How can a small helical protein grip a surface where acidic, basic and aromatic side chains lie side by side? This site on a bacterial SET domain-containing protein is such a mosaic, built from helices, strands and loops. A binder has to cover nonpolar surface while repaying polar groups for the water they lose.

Target sequence: MKTDKVVIKQSDIHGKGVFATRDFKAGEIILQWDKSVILSDVEFERLSDNEKQYVNFMEGVHVYMQEPEKYVNHSSNPNTIAKQFCDIATRDIKEGEEITSNYDEV

Starting minibinder, 67 residues: MDERIRALRAEIEALMAELAASNPNNSQFQALKKRFYRAVADDAPEEEMREIKEKLERLLEKLRAQQ

Co-folded model of the target and the binder:
Amino acid sequence: MKTDKVVIKQSDIHGKGVFATRDFKAGEIILQWDKSVILSDVEFERLSDNEKQYVNFMEGVHVYMQEPEKYVNHSSNPNTIAKQFCDIATRDIKEGEEITSNYDEV
Amino acid sequence: MDERIRALRAEIEALMAELAASNPNNSQFQALKKRFYRAVADDAPEEEMREIKEKLERLLEKLRAQQ
Repeated sequence: MKTDKVVIKQSDIHGKGVFATRDFKAGEIILQWDKSVILSDVEFERLSDNEKQYVNFMEGVHVYMQEPEKYVNHSSNPNTIAKQFCDIATRDIKEGEEITSNYDEV
Repeated sequence: MDERIRALRAEIEALMAELAASNPNNSQFQALKKRFYRAVADDAPEEEMREIKEKLERLLEKLRAQQ
């Protein structure tokens, strides 16, 4: 699903990134993950290393992430938290900011 | 040379294999696993690989202490 909330652009962190197209308030859901592709452990292990980078594990399942959420980058000082298959703002986010999460905090 | 990075990768893979066998559904393990594959795909510097390794070691120590 396309959304007016974010745009994919080149990132200064890694490759492509996800950027806010408007201001968000703390607590807003920025992205709800597309869960149409769930992988078993065997299916995950068959992926190339390059594809494995796009798989998130949450609530006991491997989600093969889709655009735009697949390009949300890691930061040790993030502006979202990933929970309940969503990226949720942890602080106010200004238009043009890159959307990030801390992959180590789930 | 890349010899140090190859060694770090092998150590990380060994740590992940142990975690996969003992605590496959641990959310921090799975997050670090994703971070590792991102780092491999990006040819990340040695410092990033060391940080991933250290975090996996600390996680494994923590989980062993809970047994």

All structures and binding effects described here are computed, and none has been measured. The starting design has no reliable placement on the target. Each new design adds a mutation to the running best and is compared with it.

## Design 1: N25H

With N25H, in a binder loop, the modelled interface improves. The binder now takes a defined position, with H25 hydrogen-bonding to target D41 and resting against both D41 and F57. Histidine offers a polar group within a flat ring, which plausibly suits an acid beside an aromatic residue. This design becomes the running best.

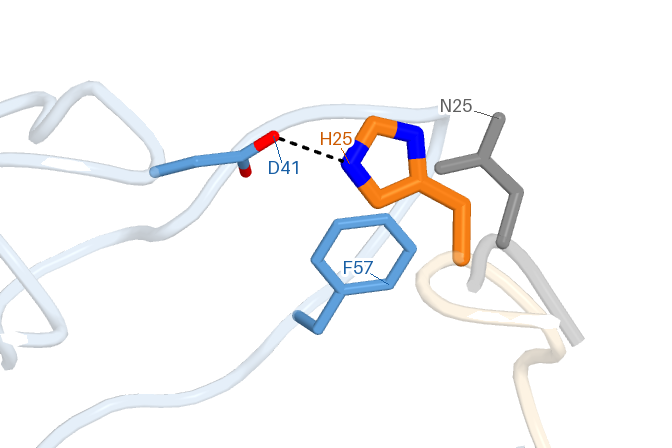
Binder mutation N25H, with the old side chain in gray, the new one in orange, and target D41 and F57 in blue. Throughout, dashed lines are the polar contacts of just the one model drawn; the text goes by what most predictions agree on, which may be fewer bonds.

## Design 2: A31L

A31L, in helix 2, scores below the running best. Alanine touches only target V106, whereas leucine also reaches Y103, D104 and E105. Other contacts form too, but binder H25 stops packing against target D41. That disturbance may outweigh the gains: more contact need not mean a better fit. Alanine stays.

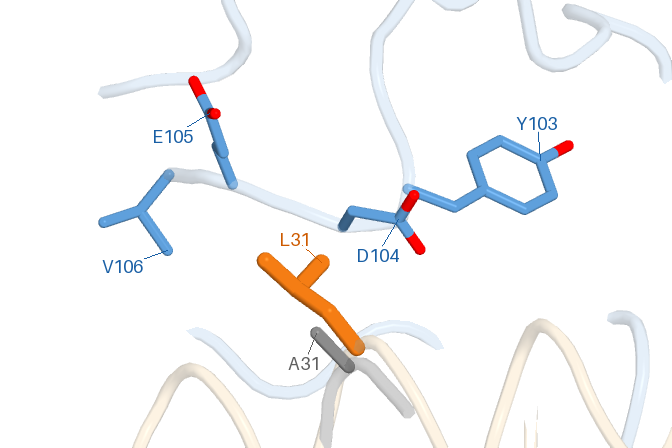
A31L beside target Y103, D104, E105 and V106.

## Design 3: R38M

R38M, also in helix 2, is predicted to impair binding. Arginine lies against target H14 and Y103 and hydrogen-bonds to both. Methionine keeps that packing and adds target Q53, but its side chain cannot donate hydrogen bonds, which is the likely cost. Arginine is retained.

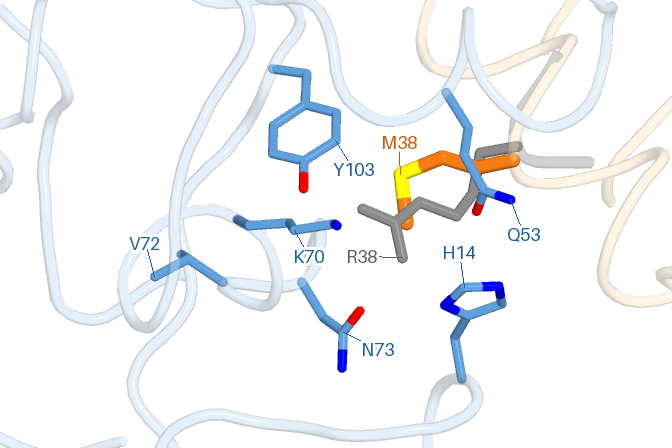
R38M among target residues including H14, Q53 and Y103.

## Design 4: H25L

The loop mutation H25L scores far below the running best and is discarded. The binder no longer settles in a credible position. Leucine has neither a donor for target D41 nor a ring to lay on target F57, suggesting that hydrophobic bulk alone cannot replace histidine.

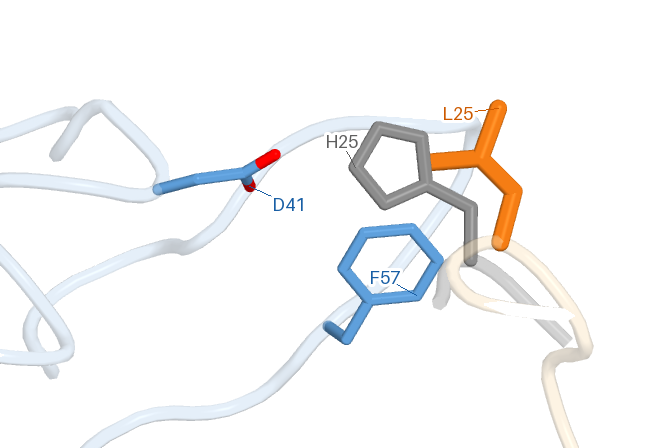
H25L with target D41 and F57.

## Design 5: Y37K

Y37K, in helix 2, is expected to make a much weaker binder. Tyrosine nestles against target D49, K52 and Q53, but with lysine the placement of the whole binder becomes uncertain. A slender, flexible chain probably cannot supply the ring's broad surface, so tyrosine stays.

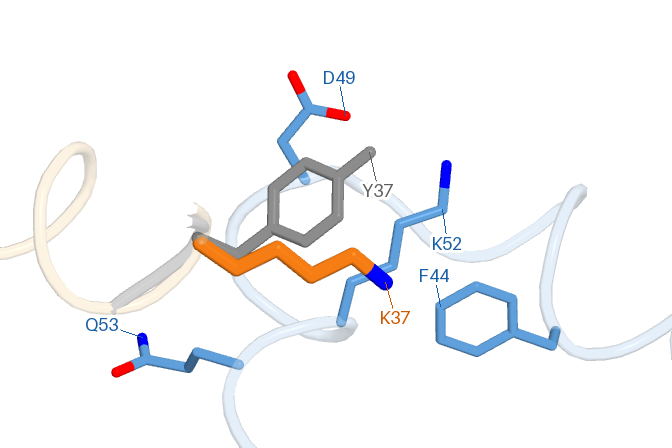
Y37K, overlaid on the earlier design's pose, with target F44, D49, K52 and Q53.

## Design 6: R35E

The modelled interface deteriorates sharply with R35E in helix 2. Arginine packs against target D104 and forms a salt bridge with it, while the glutamate design finds no dependable binding mode and is dropped. Reversing the charge presumably turns attraction into repulsion.

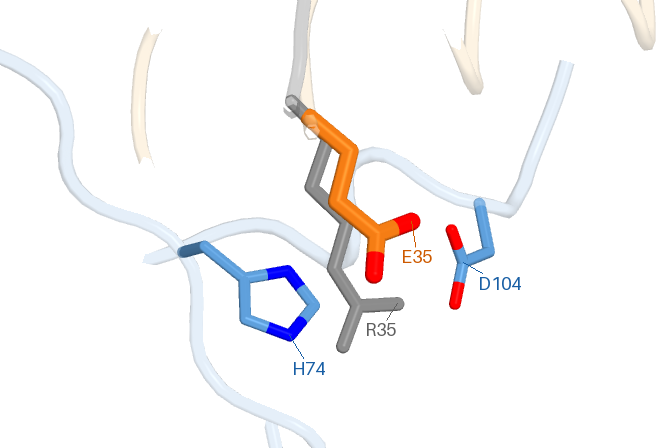
R35E near target H74 and D104.

## Design 7: K34N

K34N, in helix 2, is predicted to impair binding severely. Lysine hydrogen-bonds to the target's Q53 backbone and to N56, while lying along N56 and Y103. With asparagine, no convincing complex emerges. It can form hydrogen bonds too, but is uncharged and probably too short to reach these partners. Lysine remains.

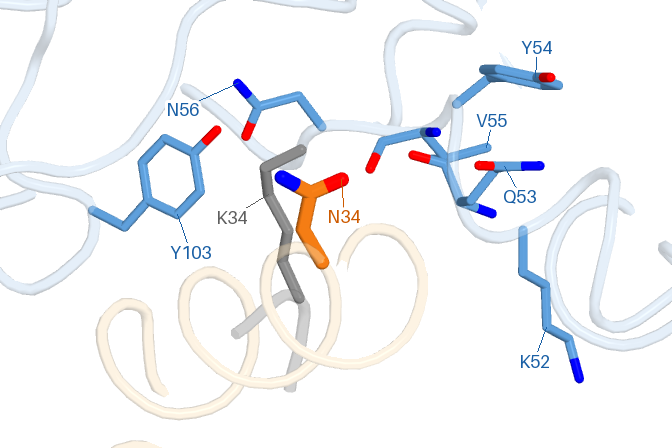
K34N with target residues including Q53, N56 and Y103.

## Design 8: Q30D

The design carrying Q30D in helix 2 scores far below the running best and is set aside. Glutamine leans on target F57, whereas aspartate leaves the binder without a settled position. A short, charged side chain is costly to strip of water and may be a poor neighbor for this ring.

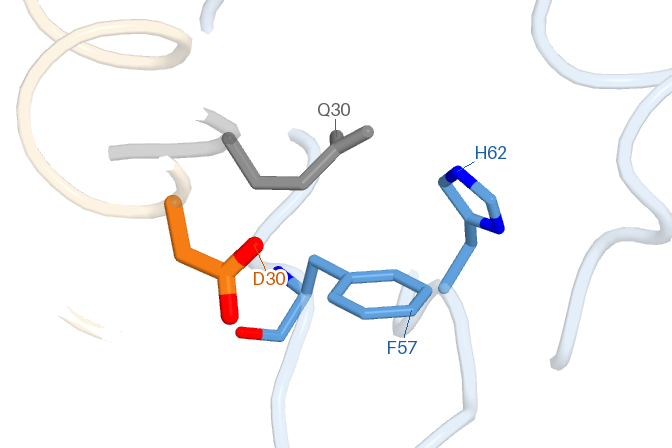
Q30D beside target F57 and H62.

## Design 9: K55H

In helix 3, K55H is expected to give a weaker binder. Lysine forms a salt bridge with target D104, but the shorter, mostly neutral histidine makes no lasting contact with the target. A close approach between like charges, binder E51 and target D104, also disappears, apparently without making up for the lost bridge. Lysine is kept.

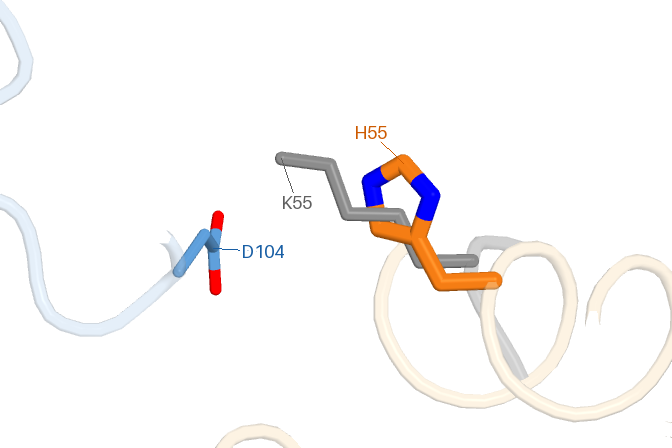
K55H with target D104.

## Design 10: Y37H

With Y37H in helix 2, the modelled interface deteriorates greatly. Tyrosine's seat against target D49, K52 and Q53 gives way to a poorly defined complex, and the mutation is dropped. Aromatic character alone seems insufficient, perhaps because histidine's ring is smaller and more polar.

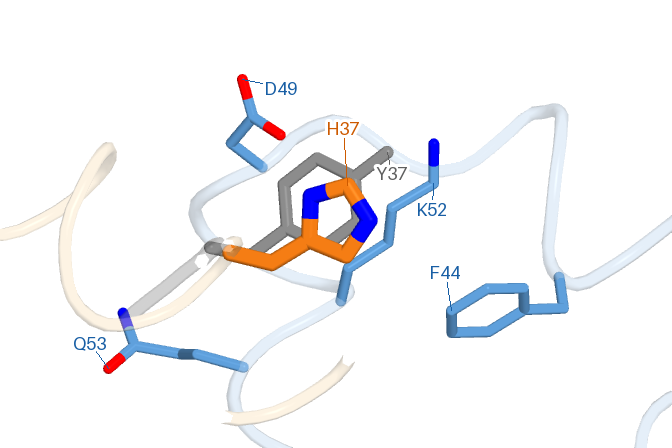
Y37H near target F44, D49, K52 and Q53.

## Design 11: D42N

D42N, in helix 2, is predicted to improve binding. Both aspartate and asparagine touch target H14 and hydrogen-bond to it, so the contacts do not explain the gain. Removing a negative charge while preserving shape may help near a site rich in acids. N42 joins H25 in the running best.

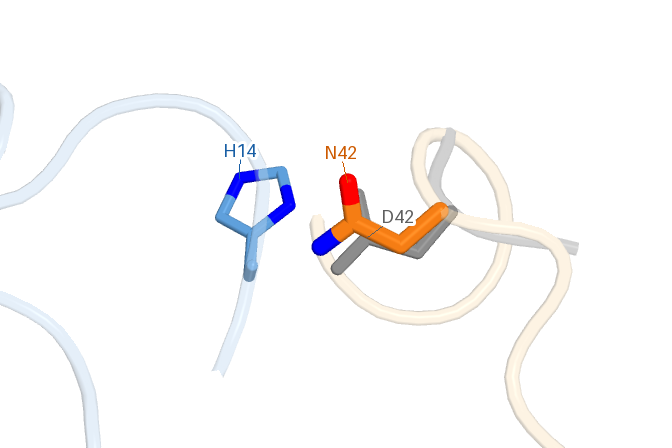
D42N beside target H14.

## Design 12: Y37Q

Y37Q, in helix 2, scores far below the new running best. Without tyrosine against target D49, K52 and Q53, the binder again cannot be placed reliably. Glutamine's amide seems too small a substitute for the ring, and tyrosine remains.

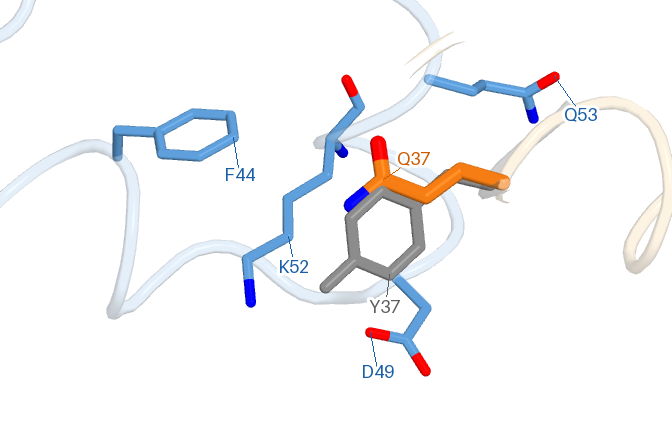
Y37Q with target F44, D49, K52 and Q53.

## Design 13: K55I

A much weaker binder is expected from K55I in helix 3. Isoleucine only grazes target D104, where lysine makes a salt bridge. As with histidine, the lost charge is a likely cause, although the contacts do not show why this penalty is larger. Lysine stays.

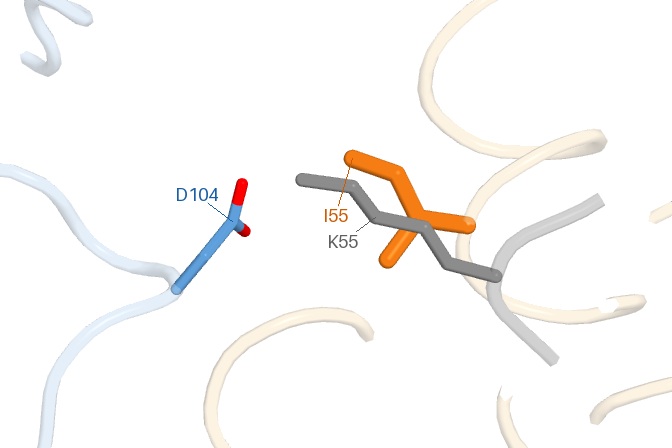
K55I near target D104.

## Design 14: Y37R

Y37R, in helix 2, is predicted to impair binding. Arginine preserves tyrosine's packing on target D49, K52 and Q53 and adds a salt bridge to D49, but brings positive charge close to K52. Binder E13 also nears the like-charged target D49, and hydrogen bonds are lost from binder K34 to the target Q53 backbone and from binder N42 to target H14.

Arginine's long reach and flat tip may mimic tyrosine better than lysine, histidine or glutamine can. Still, a large neutral ring seems better suited to lying between opposite charges, and tyrosine is kept.

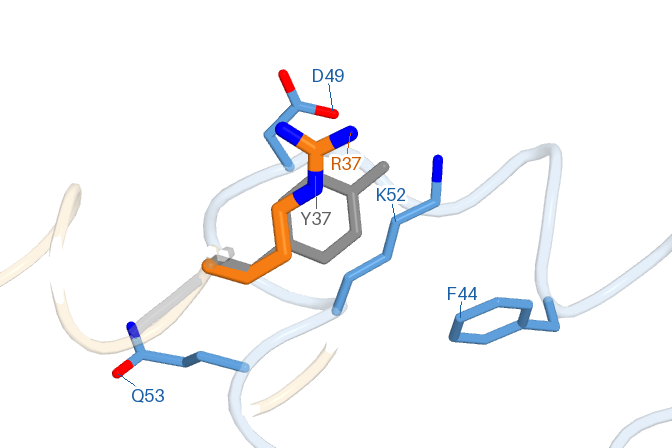
Y37R among target F44, D49, K52 and Q53.

## Design 15: H25M

The modelled interface deteriorates with the loop mutation H25M. Methionine still covers target F57 but loses histidine's packing and hydrogen bond with target D41. Gains elsewhere, including a hydrogen bond from binder R38 to the target K70 backbone, do not compensate. Methionine's flexibility may make it more tolerable than leucine, but only histidine is seen to engage both neighbors, and it stays.

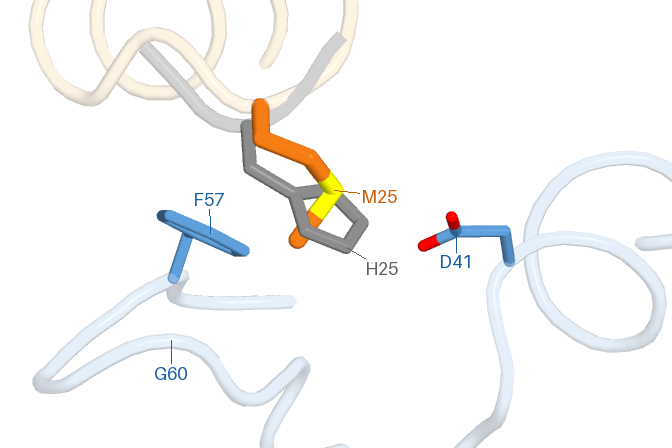
H25M with target D41, F57 and G60.

## Design 16: Q30Y

Q30Y, in helix 2, scores below the running best and is not carried forward. Tyrosine extends glutamine's contact with target F57 to F44 and H62. Binder R38 gains a hydrogen bond to the target K70 backbone, while binder N42 loses its bond to target H14. The larger ring may shift the helix, compromising the fit farther along.

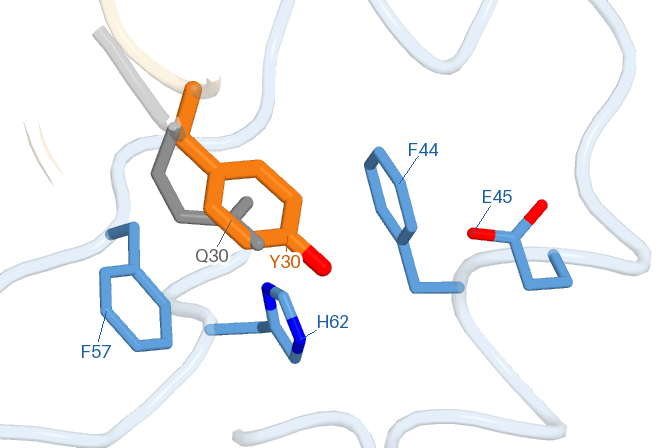
Q30Y beside target F44, E45, F57 and H62.

## Design 17: R35K

R35K, in helix 2, is expected to yield a weaker binder. In the running best, arginine lies against target H74, Y103 and D104. Lysine keeps the D104 salt bridge but loses H74. Binder K33 also loses its bridge to target E45, and binder E13 approaches the like-charged target D49. Shape appears to matter alongside charge, so arginine remains.

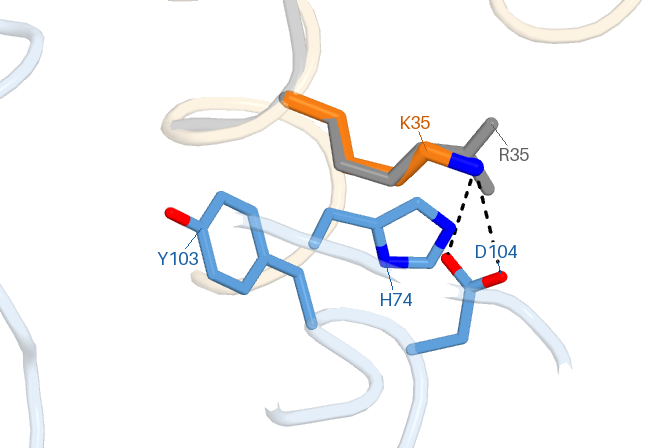
R35K with target H74, Y103 and D104.

## Design 18: K33Y

K33Y, in helix 2, is predicted to impair binding greatly. Lysine rests on target F44 and forms a salt bridge with E45. Tyrosine gives up the bridge, spreads across target F44, V55, N56, F57 and H62, and hydrogen-bonds to H62. Meanwhile, target Q53 loses its backbone hydrogen bond to binder K34 and its packing with binder Y37. The new contacts seem to displace more valuable ones, and lysine is retained.

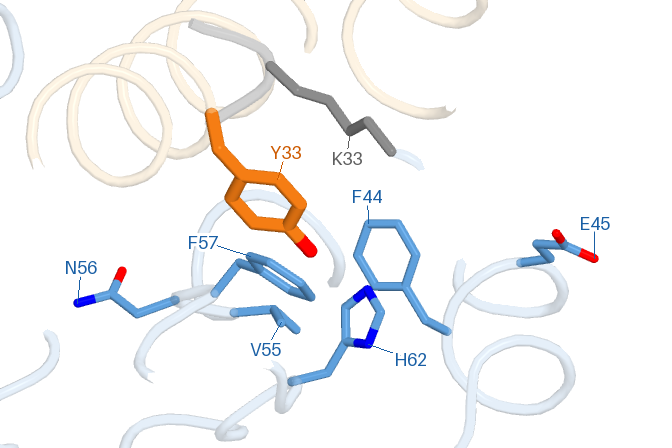
K33Y among target F44, E45, V55, N56, F57 and H62.

## Design 19: A31W

With A31W in helix 2, the modelled interface improves greatly. In the running best, alanine merely brushes target Y103, D104 and V106. Tryptophan settles against target W33, N56, Y103 and V106 and hydrogen-bonds to the F57 backbone. Its broad ring and NH group probably fill and anchor a space that leucine, tried in an earlier background, does not reach.

Other contacts rearrange. Binder S27 trades packing on target V106 for a hydrogen bond to its backbone. Binder N42 moves its hydrogen bond from target H14 to the G15 backbone, and binder E48 now bonds to H14. The mutation is kept.

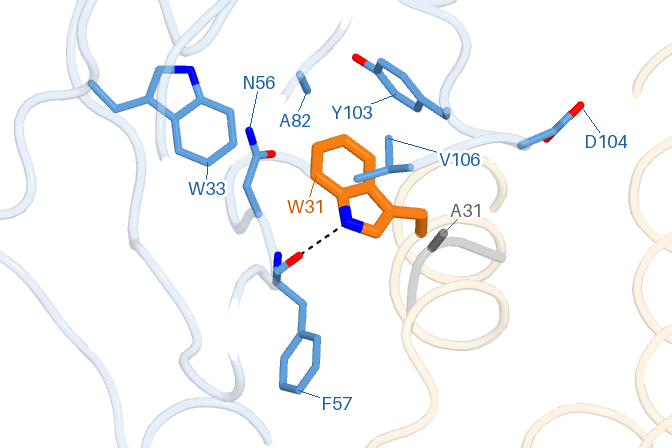
A31W with target residues including W33, N56, F57, Y103 and V106.

## What the predictions favor

The best design overall combines N25H, A31W and D42N. It scores far above the start and has a confidently predicted interface.

Final sequence: MDERIRALRAEIEALMAELAASNPHNSQFQWLKKRFYRAVANDAPEEEMREIKEKLERLLEKLRAQQ

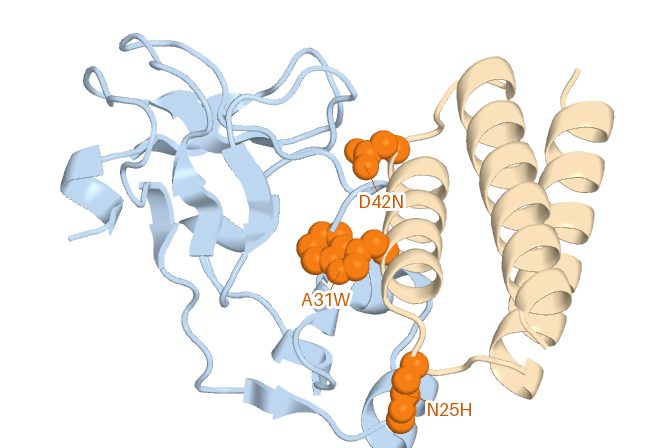
The final complex, with the target in pale blue, the binder in pale orange, and the side chains changed by N25H, A31W and D42N as orange spheres.

Binder helix 2 carries most of the interface, supported by the preceding loop and helix 3. The predictions favor rings matched to their surroundings: histidine at 25 for target D41 and F57, tryptophan at 31 among target W33, N56 and Y103, and tyrosine at 37 against target D49, K52 and Q53.

They also favor long, basic side chains with specific partners. Binder K33 pairs with target E45, and binder R35 and K55 with target D104. Binder K34 hydrogen-bonds to target Q53 and N56, and binder R38 to target N73 and Y103. Neutral amides are preferred at 30, beside target F57, and at 42, beside target H14 and G15.

The predictions argue against acids at binder positions 30 and 35, nonpolar replacements at 25, 38 and 55, and shorter or slimmer residues at 34 and 37. Added bulk is also disfavored where it disturbs existing contacts without adequate return, as appears to happen with leucine at 31 and tyrosine at 30 or 33.